Shaping an antibody against a DUF2794 protein

A tyrosine on one of the target's strands marks this site, where the starting antibody both rests against it and hydrogen-bonds to its backbone. The site also takes in neighbouring strands and a helix. The target is a DUF2794 domain-containing protein from Alphaproteobacteria, possibly just one domain of it, and the binder is an antibody Fv.

Target sequence: MSLILDIYGRMVMAGEAKDYGIGMAKDEAVFAIYRRHAETPTWSIVKTPRLANAQGAYSVLGGQGQVLRRGRDLKQVLRVFDGRRFDVV

Starting heavy chain (HC) and light chain (LC): VH: QVHLVQSGAEVKEPGSSVTVSCKASGGPFKITVVSWVRQAPGQGLEWMGGILHAFESTTSAQRFQGRVTFTADESTTTVYMDLSSLRSDDTAVYYCARFRGEKGYHNIWRVTNALDSWGQGTLVTVSS VL: EIVMTQSPATLSLSSGERATLSCRASRSVRSYIAWYQQKPGQAPRLLIYDDSKRATGFSARFAGSGSGTEFTLTISSLQSEDSAIYYCQQSIWVLDFTFGQGTKVEIK

Modelled complex:
Amino acid sequence: MSLILDIYGRMVMAGEAKDYGIGMAKDEAVFAIYRRHAETPTWSIVKTPRLANAQGAYSVLGGQGQVLRRGRDLKQVLRVFDGRRFDVV
Amino acid sequence: QVHLVQSGAEVKEPGSSVTVSCKASGGPFKITVVSWVRQAPGQGLEWMGGILHAFESTTSAQRFQGRVTFTADESTTTVYMDLSSLRSDDTAVYYCARFRGEKGYHNIWRVTNALDSWGQGTLVTVSS
Amino acid sequence: EIVMTQSPATLSLSSGERATLSCRASRSVRSYIAWYQQKPGQAPRLLIYDDSKRATGFSARFAGSGSGTEFTLTISSLQSEDSAIYYCQQSIWVLDFTFGQGTKVEIK
């Protein structure tokens, strides 16, 4: 969990994020990351416990809801942010 | 408006522990983000740490590491601060405070990192 | 850790004067600054967030400004109800805040 806050904090310091949001739906927890002036999340970090023994409980979603990375190890899933240019298609 | 109601004042012996409760009302408890701030008599505000309940995540200021624990009870919409190994310089008013936020799109609670709702404070006195 | 330093410790002014309170961060916090007002016997009250956005219930006499490491709170026409202690706080990291030591504003 502190890994999420560390990634978010680094994004804020780099000017890539402005605000965050927290959501709960069914059995999913969402940490939403917003760019300045965005009304919808630019990225979402999602925990889905029911998938823990399948594809993995953790995922990162892009702004259109597409899965950018999924896995069992949060640290590895969050590496999707390493060295990548945000908003690069 | 009263959204955070704290437990009453306590007088404690050195070396003991204290639990301060903070009952939240008004708004979804599951996505509540709470900080704890204390103020010794005649002194400034000191951030102690907080809890991000939805992710079962806590953090504490370095000076309280190993002595403070934050927990939440969803069934009673209450957060707790437990401070152990009390000493006389722990005498203070303890506040819980909630982050400013608003409901955004997709039922996401969008948070601003500023404390806009404060409990009334709980005086904890540690006898010398 | 980001250290927040406020000055002056006490500001004693007459009613109607302009008060200027300073807050310095040990490193850049960009615009992630909040200010709080605290009157005796009360919990702190959010006054300014995101550097310059005023909280509901405070008049336009209160203005926040600055960026990076240097920030100010200005009270343009000091009134008796403004007598309080004012704290700045960096909020750039989630769940990792620090407060300044406070500036006491007194009305002569």

Every structure and outcome here is a model's prediction, untested by experiment. Numbering runs sequentially along each chain, and residues without HC or LC belong to the target. Each variant is compared with the parent, the best design up to that point.

1. What happens when LC R30G is paired with LC V94I? The variant is about as likely to bind as the parent, by the model. Glycine gives up the CDR-L1 arginine's hydrogen bond to the M13 backbone, and HC Y105 loses its bond to E39. In CDR-L3, isoleucine keeps the valine's contacts with L5 and Y8 and also reaches Y20 and F31. Gains and losses may cancel, and neither swap is kept.

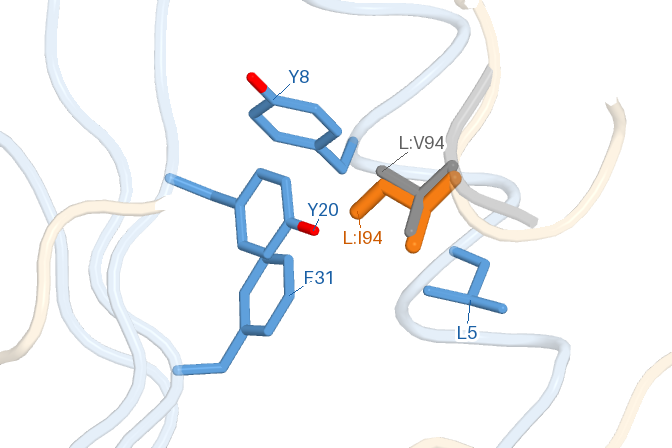
LC V94I beside target L5, Y8, Y20 and F31, with the old side chain gray, the new one orange and the target's residues blue. Each close-up shows one of several predicted models, with close polar atoms joined by dashes; a bond that most other predictions lack is treated as absent in the text.

2. How do HC F55W and LC D50Y fare together? Predicted binding hardly moves. In CDR-H2, tryptophan covers the phenylalanine's nonpolar patch of I4, A29, V30 and F31, extends to M1 and K47, and hydrogen-bonds to the V30 backbone. In CDR-L2, tyrosine still touches K18 but cannot make the aspartate's salt bridge, and LC K53 now lies near that like charge. This may offset the larger ring's gains. The parent stays.

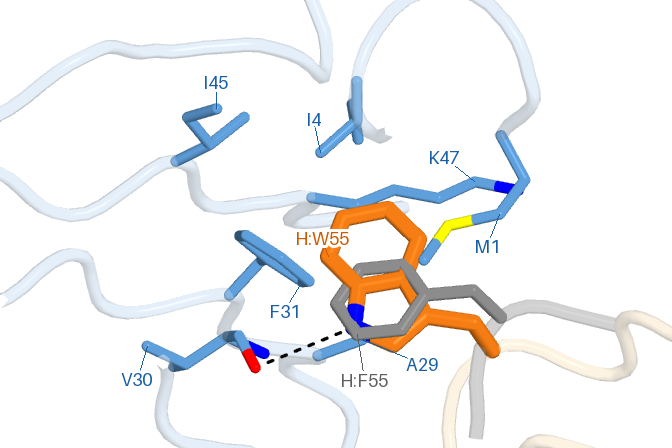
HC F55W with target M1, I4, A29, V30, F31, I45 and K47.

3. Does LC S28N make a difference? The model finds the variant no more or less likely to bind. Serine and asparagine alike only graze M13 from CDR-L1, so this position seems peripheral. Elsewhere, LC I92 picks up V12 and HC Y105 loses its hydrogen bond to E39. The swap is dropped.

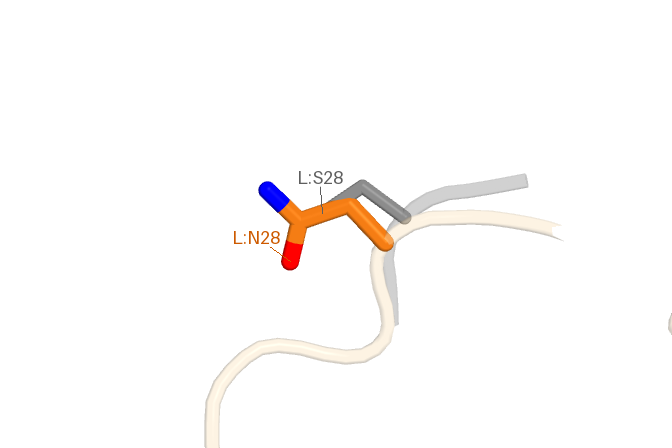
LC S28N, with no target residue close enough to be drawn.

4. What does HC L52R do? It makes the antibody more likely to bind, by the model. The CDR-H2 leucine lay against I22, whereas arginine lies along L5 and hydrogen-bonds to Y20. HC F55 takes up contact with I22 while leaving I4, and HC I31 leaves G23. Arginine probably suits this spot because its long stem can meet a nonpolar surface while its tip finds a polar partner. This variant becomes the parent.

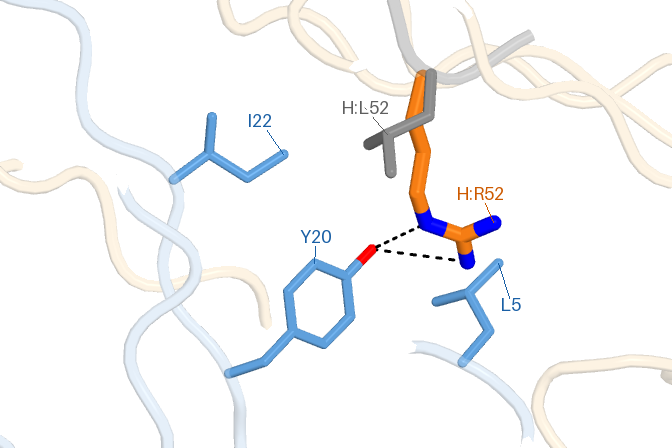
HC L52R with target L5, Y20 and I22.

5. How does HC I31L compare? The predicted chance of binding is much the same. Isoleucine in CDR-H1 touches I22 and M24, and leucine keeps both while adding G23. The two side chains match in size and greasiness, and this stretch of strand appears to accept either shape. Isoleucine stays.

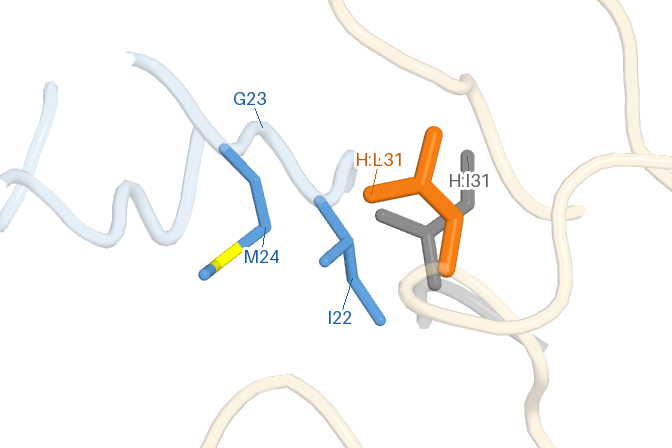
HC I31L with target I22, G23 and M24.

6. What follows from HC Y105S? By the model, binding is about as likely as before. The CDR-H3 tyrosine rests on E39 and T40, while the small serine makes no lasting contact. A ring lying against polar, probably exposed residues may contribute little, which would explain why its removal is tolerated. The parent is retained.

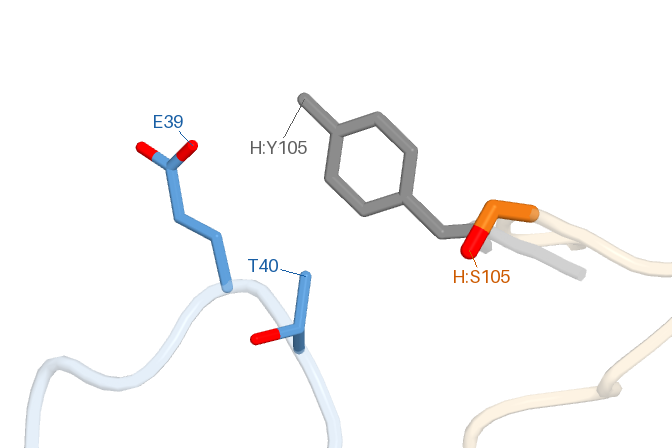
HC Y105S with target E39 and T40.

7. And LC W93I? This variant comes out level with the parent in the model. Tryptophan in CDR-L3 lies on the helix at G9 and M13, and isoleucine has no steady hold on the target. Losing so large a surface might be expected to matter, and the contacts do not explain why it does not. The swap is not carried forward.

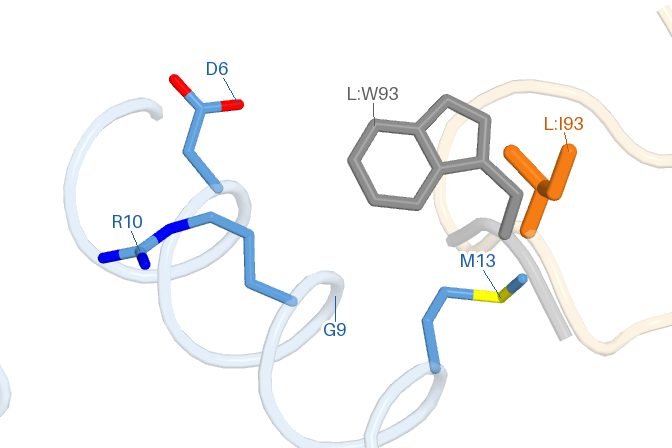
LC W93I with target D6, G9, R10 and M13.

8. What comes of HC R110K? The modelled likelihood of binding is essentially unchanged. Like the CDR-H3 arginine, lysine lies against D19 and Y34 and forms a salt bridge with D19. It lacks the hydrogen bond to the A38 backbone, while HC R52 gains contact with I22. A long, positive side chain seems to be enough in this parent. Arginine remains.

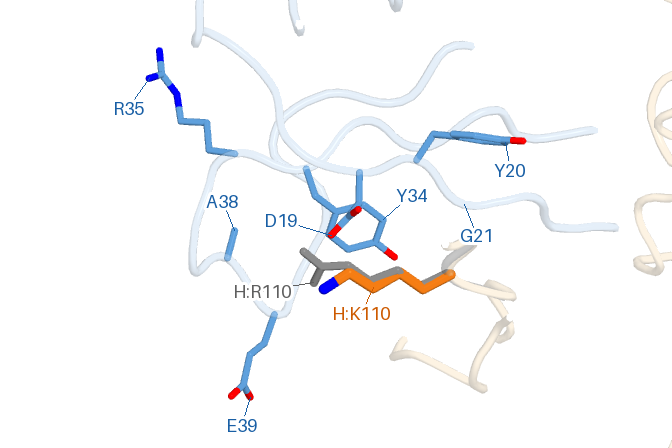
HC R110K with target D19, Y20, G21, Y34, R35, A38 and E39.

9. How does the design respond to HC V111A? It becomes far less likely to bind, by the model. Alanine keeps this CDR-H3 position's backbone hydrogen bond and contact with Y20, but no longer reaches I22. HC R52 loses its bond to Y20, LC R30 its bond to M13, and LC L95 its contact with L5.

Some new contacts appear, including a hydrogen bond from LC S31 to R36, but LC D50 also comes near the like-charged D19. Valine's branched side chain probably fills space and steadies the strand pairing, so that trimming it unsettles the wider interface. The swap is discarded.

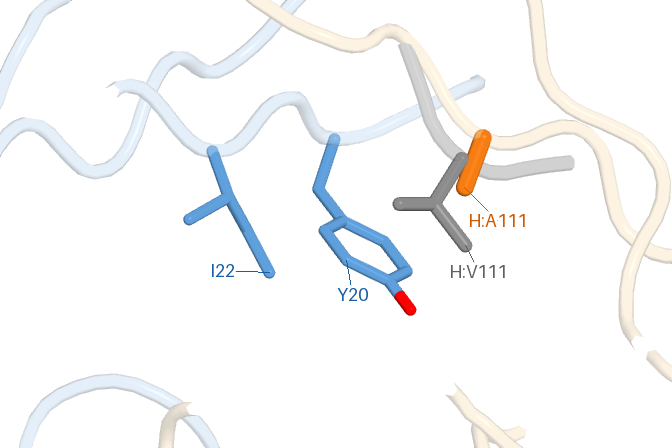
HC V111A with target Y20 and I22.

10. What about HC I31L together with HC V111S? The model rates this pair much less likely to bind. Leucine touches I22 and M24 just as isoleucine did. Serine keeps the backbone bond to Y20 but loses I22, while HC R52 again loses its bond to Y20 and HC F55 leaves V30. Since HC I31L alone was neutral on this parent, the serine is the likely cause. Like alanine, it lacks valine's nonpolar bulk. The parent stands.

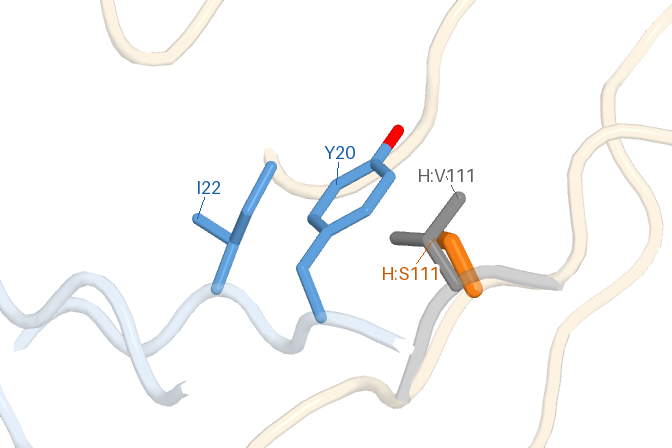
HC V111S with target Y20 and I22.

11. Where do HC S57A and LC V94P lead? The variant is more likely to bind, by the model. The CDR-H2 serine only brushed M1 and L5, and alanine makes no steady contact. Proline touches L5 and G9 where valine touched L5 and Y8, and LC R30 loses its bond to the M13 backbone. The contacts offer no obvious explanation. Proline may stiffen CDR-L3 against the helix, but neither swap is tested alone, so credit goes to the pair. Both enter the new parent.

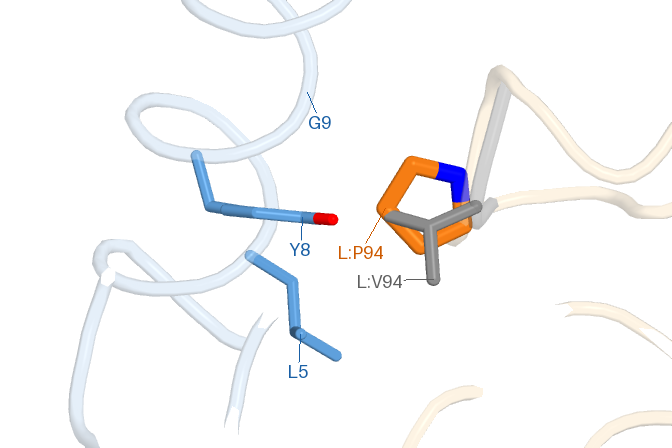
LC V94P with target L5, Y8 and G9.

12. What is the effect of HC I108M with HC R110K? Binding becomes less likely in the model. Methionine keeps the CDR-H3 isoleucine's contacts with G21 and V30 and adds I22 and G23. Lysine keeps Y34 and the bond to the A38 backbone, but this time loses D19 and the salt bridge. That loss, or methionine's greater flexibility, could be responsible. Lysine was tolerated only on an earlier parent, so the cause stays uncertain. Neither swap is kept.

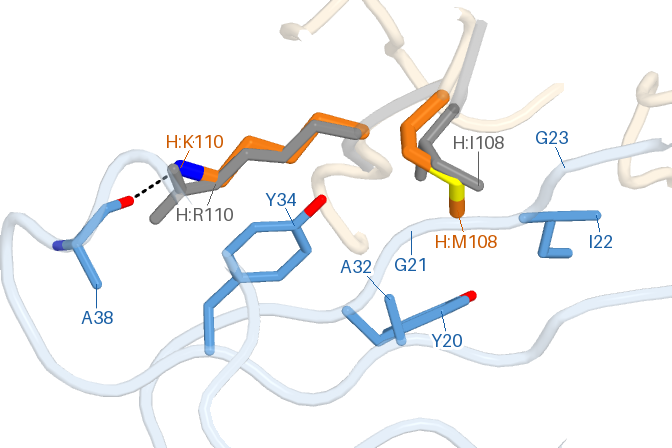
HC I108M and HC R110K with target Y20, G21, I22, G23, A32, Y34 and A38.

13. How do LC W93R and LC L95E work out? The model sees about the same chance of binding. In this parent the tryptophan covers D6, G9 and R10, whereas arginine touches G9 and M13. Glutamate gives up the leucine's contacts with L5 and D6 and sets its negative charge near D6. That looks unfavorable, but a new hydrogen bond from LC R30 to the V12 backbone may help compensate. The parent is unchanged.

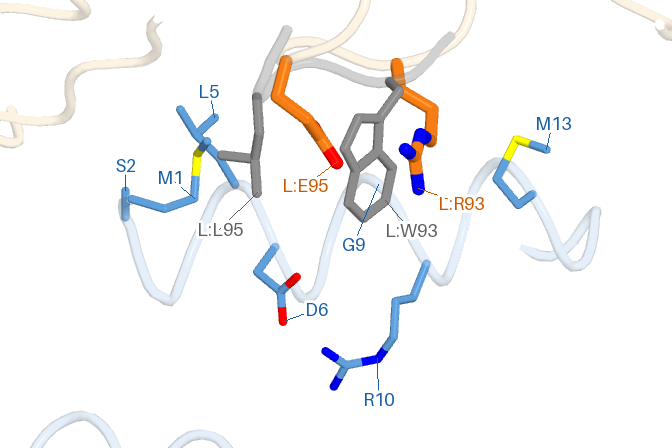
LC W93R and LC L95E with target M1, S2, L5, D6, G9, R10 and M13.

14. What if LC L95E is combined with LC Y32K? By the model, this variant is less likely to bind. Lysine keeps the CDR-L1 tyrosine's hydrogen bond to the K18 backbone and adds a salt bridge with D19, but loses V12. Glutamate touches L5 but not D6, and LC R27 leaves M13. An exposed salt bridge may be poor payment for a ring against V12, although the two swaps are not separated here. Both are dropped.

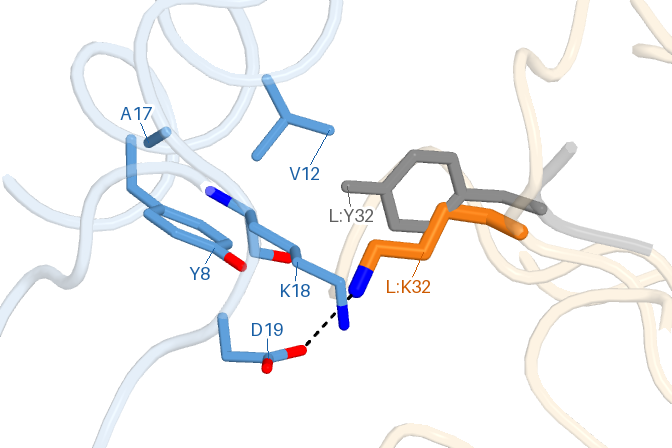
LC Y32K with target Y8, V12, A17, K18 and D19.

15. What does LC P94G bring about? The predicted likelihood of binding falls sharply. Proline sits against L5 and G9, while glycine has no steady contact. Nearby, LC W93 loses R10, LC L95 loses D6 and LC R27 loses M13. Glycine removes the side chain and frees the backbone, which probably loosens the whole loop's fit on the helix. Proline stays.

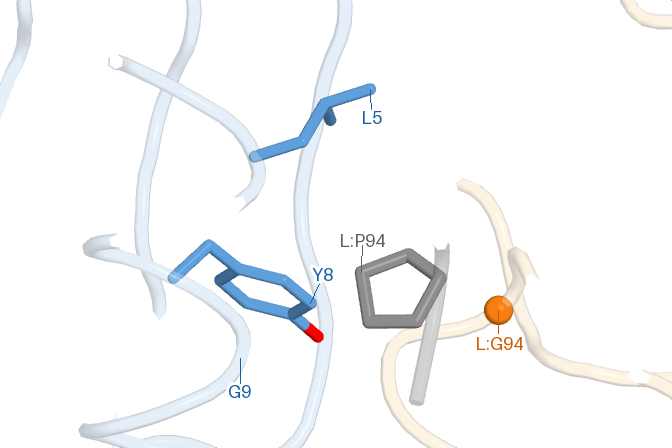
LC P94G with target L5, Y8 and G9.

The best design overall is variant 11, which carries HC L52R, HC S57A and LC V94P. By the model, it is more likely to bind than the starting antibody, and its interface is predicted with confidence.

Final sequence: VH: QVHLVQSGAEVKEPGSSVTVSCKASGGPFKITVVSWVRQAPGQGLEWMGGIRHAFEATTSAQRFQGRVTFTADESTTTVYMDLSSLRSDDTAVYYCARFRGEKGYHNIWRVTNALDSWGQGTLVTVSS VL: EIVMTQSPATLSLSSGERATLSCRASRSVRSYIAWYQQKPGQAPRLLIYDDSKRATGFSARFAGSGSGTEFTLTISSLQSEDSAIYYCQQSIWPLDFTFGQGTKVEIK

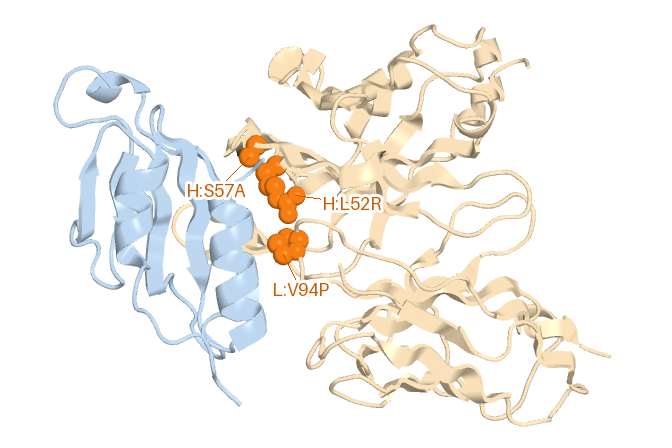
The whole final complex, with the target pale blue, the binder pale orange and the side chains that differ from the start as orange spheres.

For this target, the predictions favor a CDR-H3 that pairs with the strand, through backbone bonds from HC V111 to Y20 and HC W109 to I22. They favor branched, nonpolar valine at HC 111, arginine at HC 52 to reach L5 and Y20, and a positive side chain at HC 110 that holds the salt bridge with D19. An aromatic ring at HC 55 covers the patch around V30 and F31. Along the helix, they favor proline at LC 94, adopted together with alanine at HC 57, and tentatively tyrosine at LC 32 against V12.

LC 28, LC 93, HC 31 and HC 105 tolerate the swaps tried, with no predicted gain. The clearest things to avoid are alanine or serine at HC 111 and glycine at LC 94. The model also disfavors HC I108M with HC R110K, and LC Y32K with LC L95E, even though each pair adds new contacts.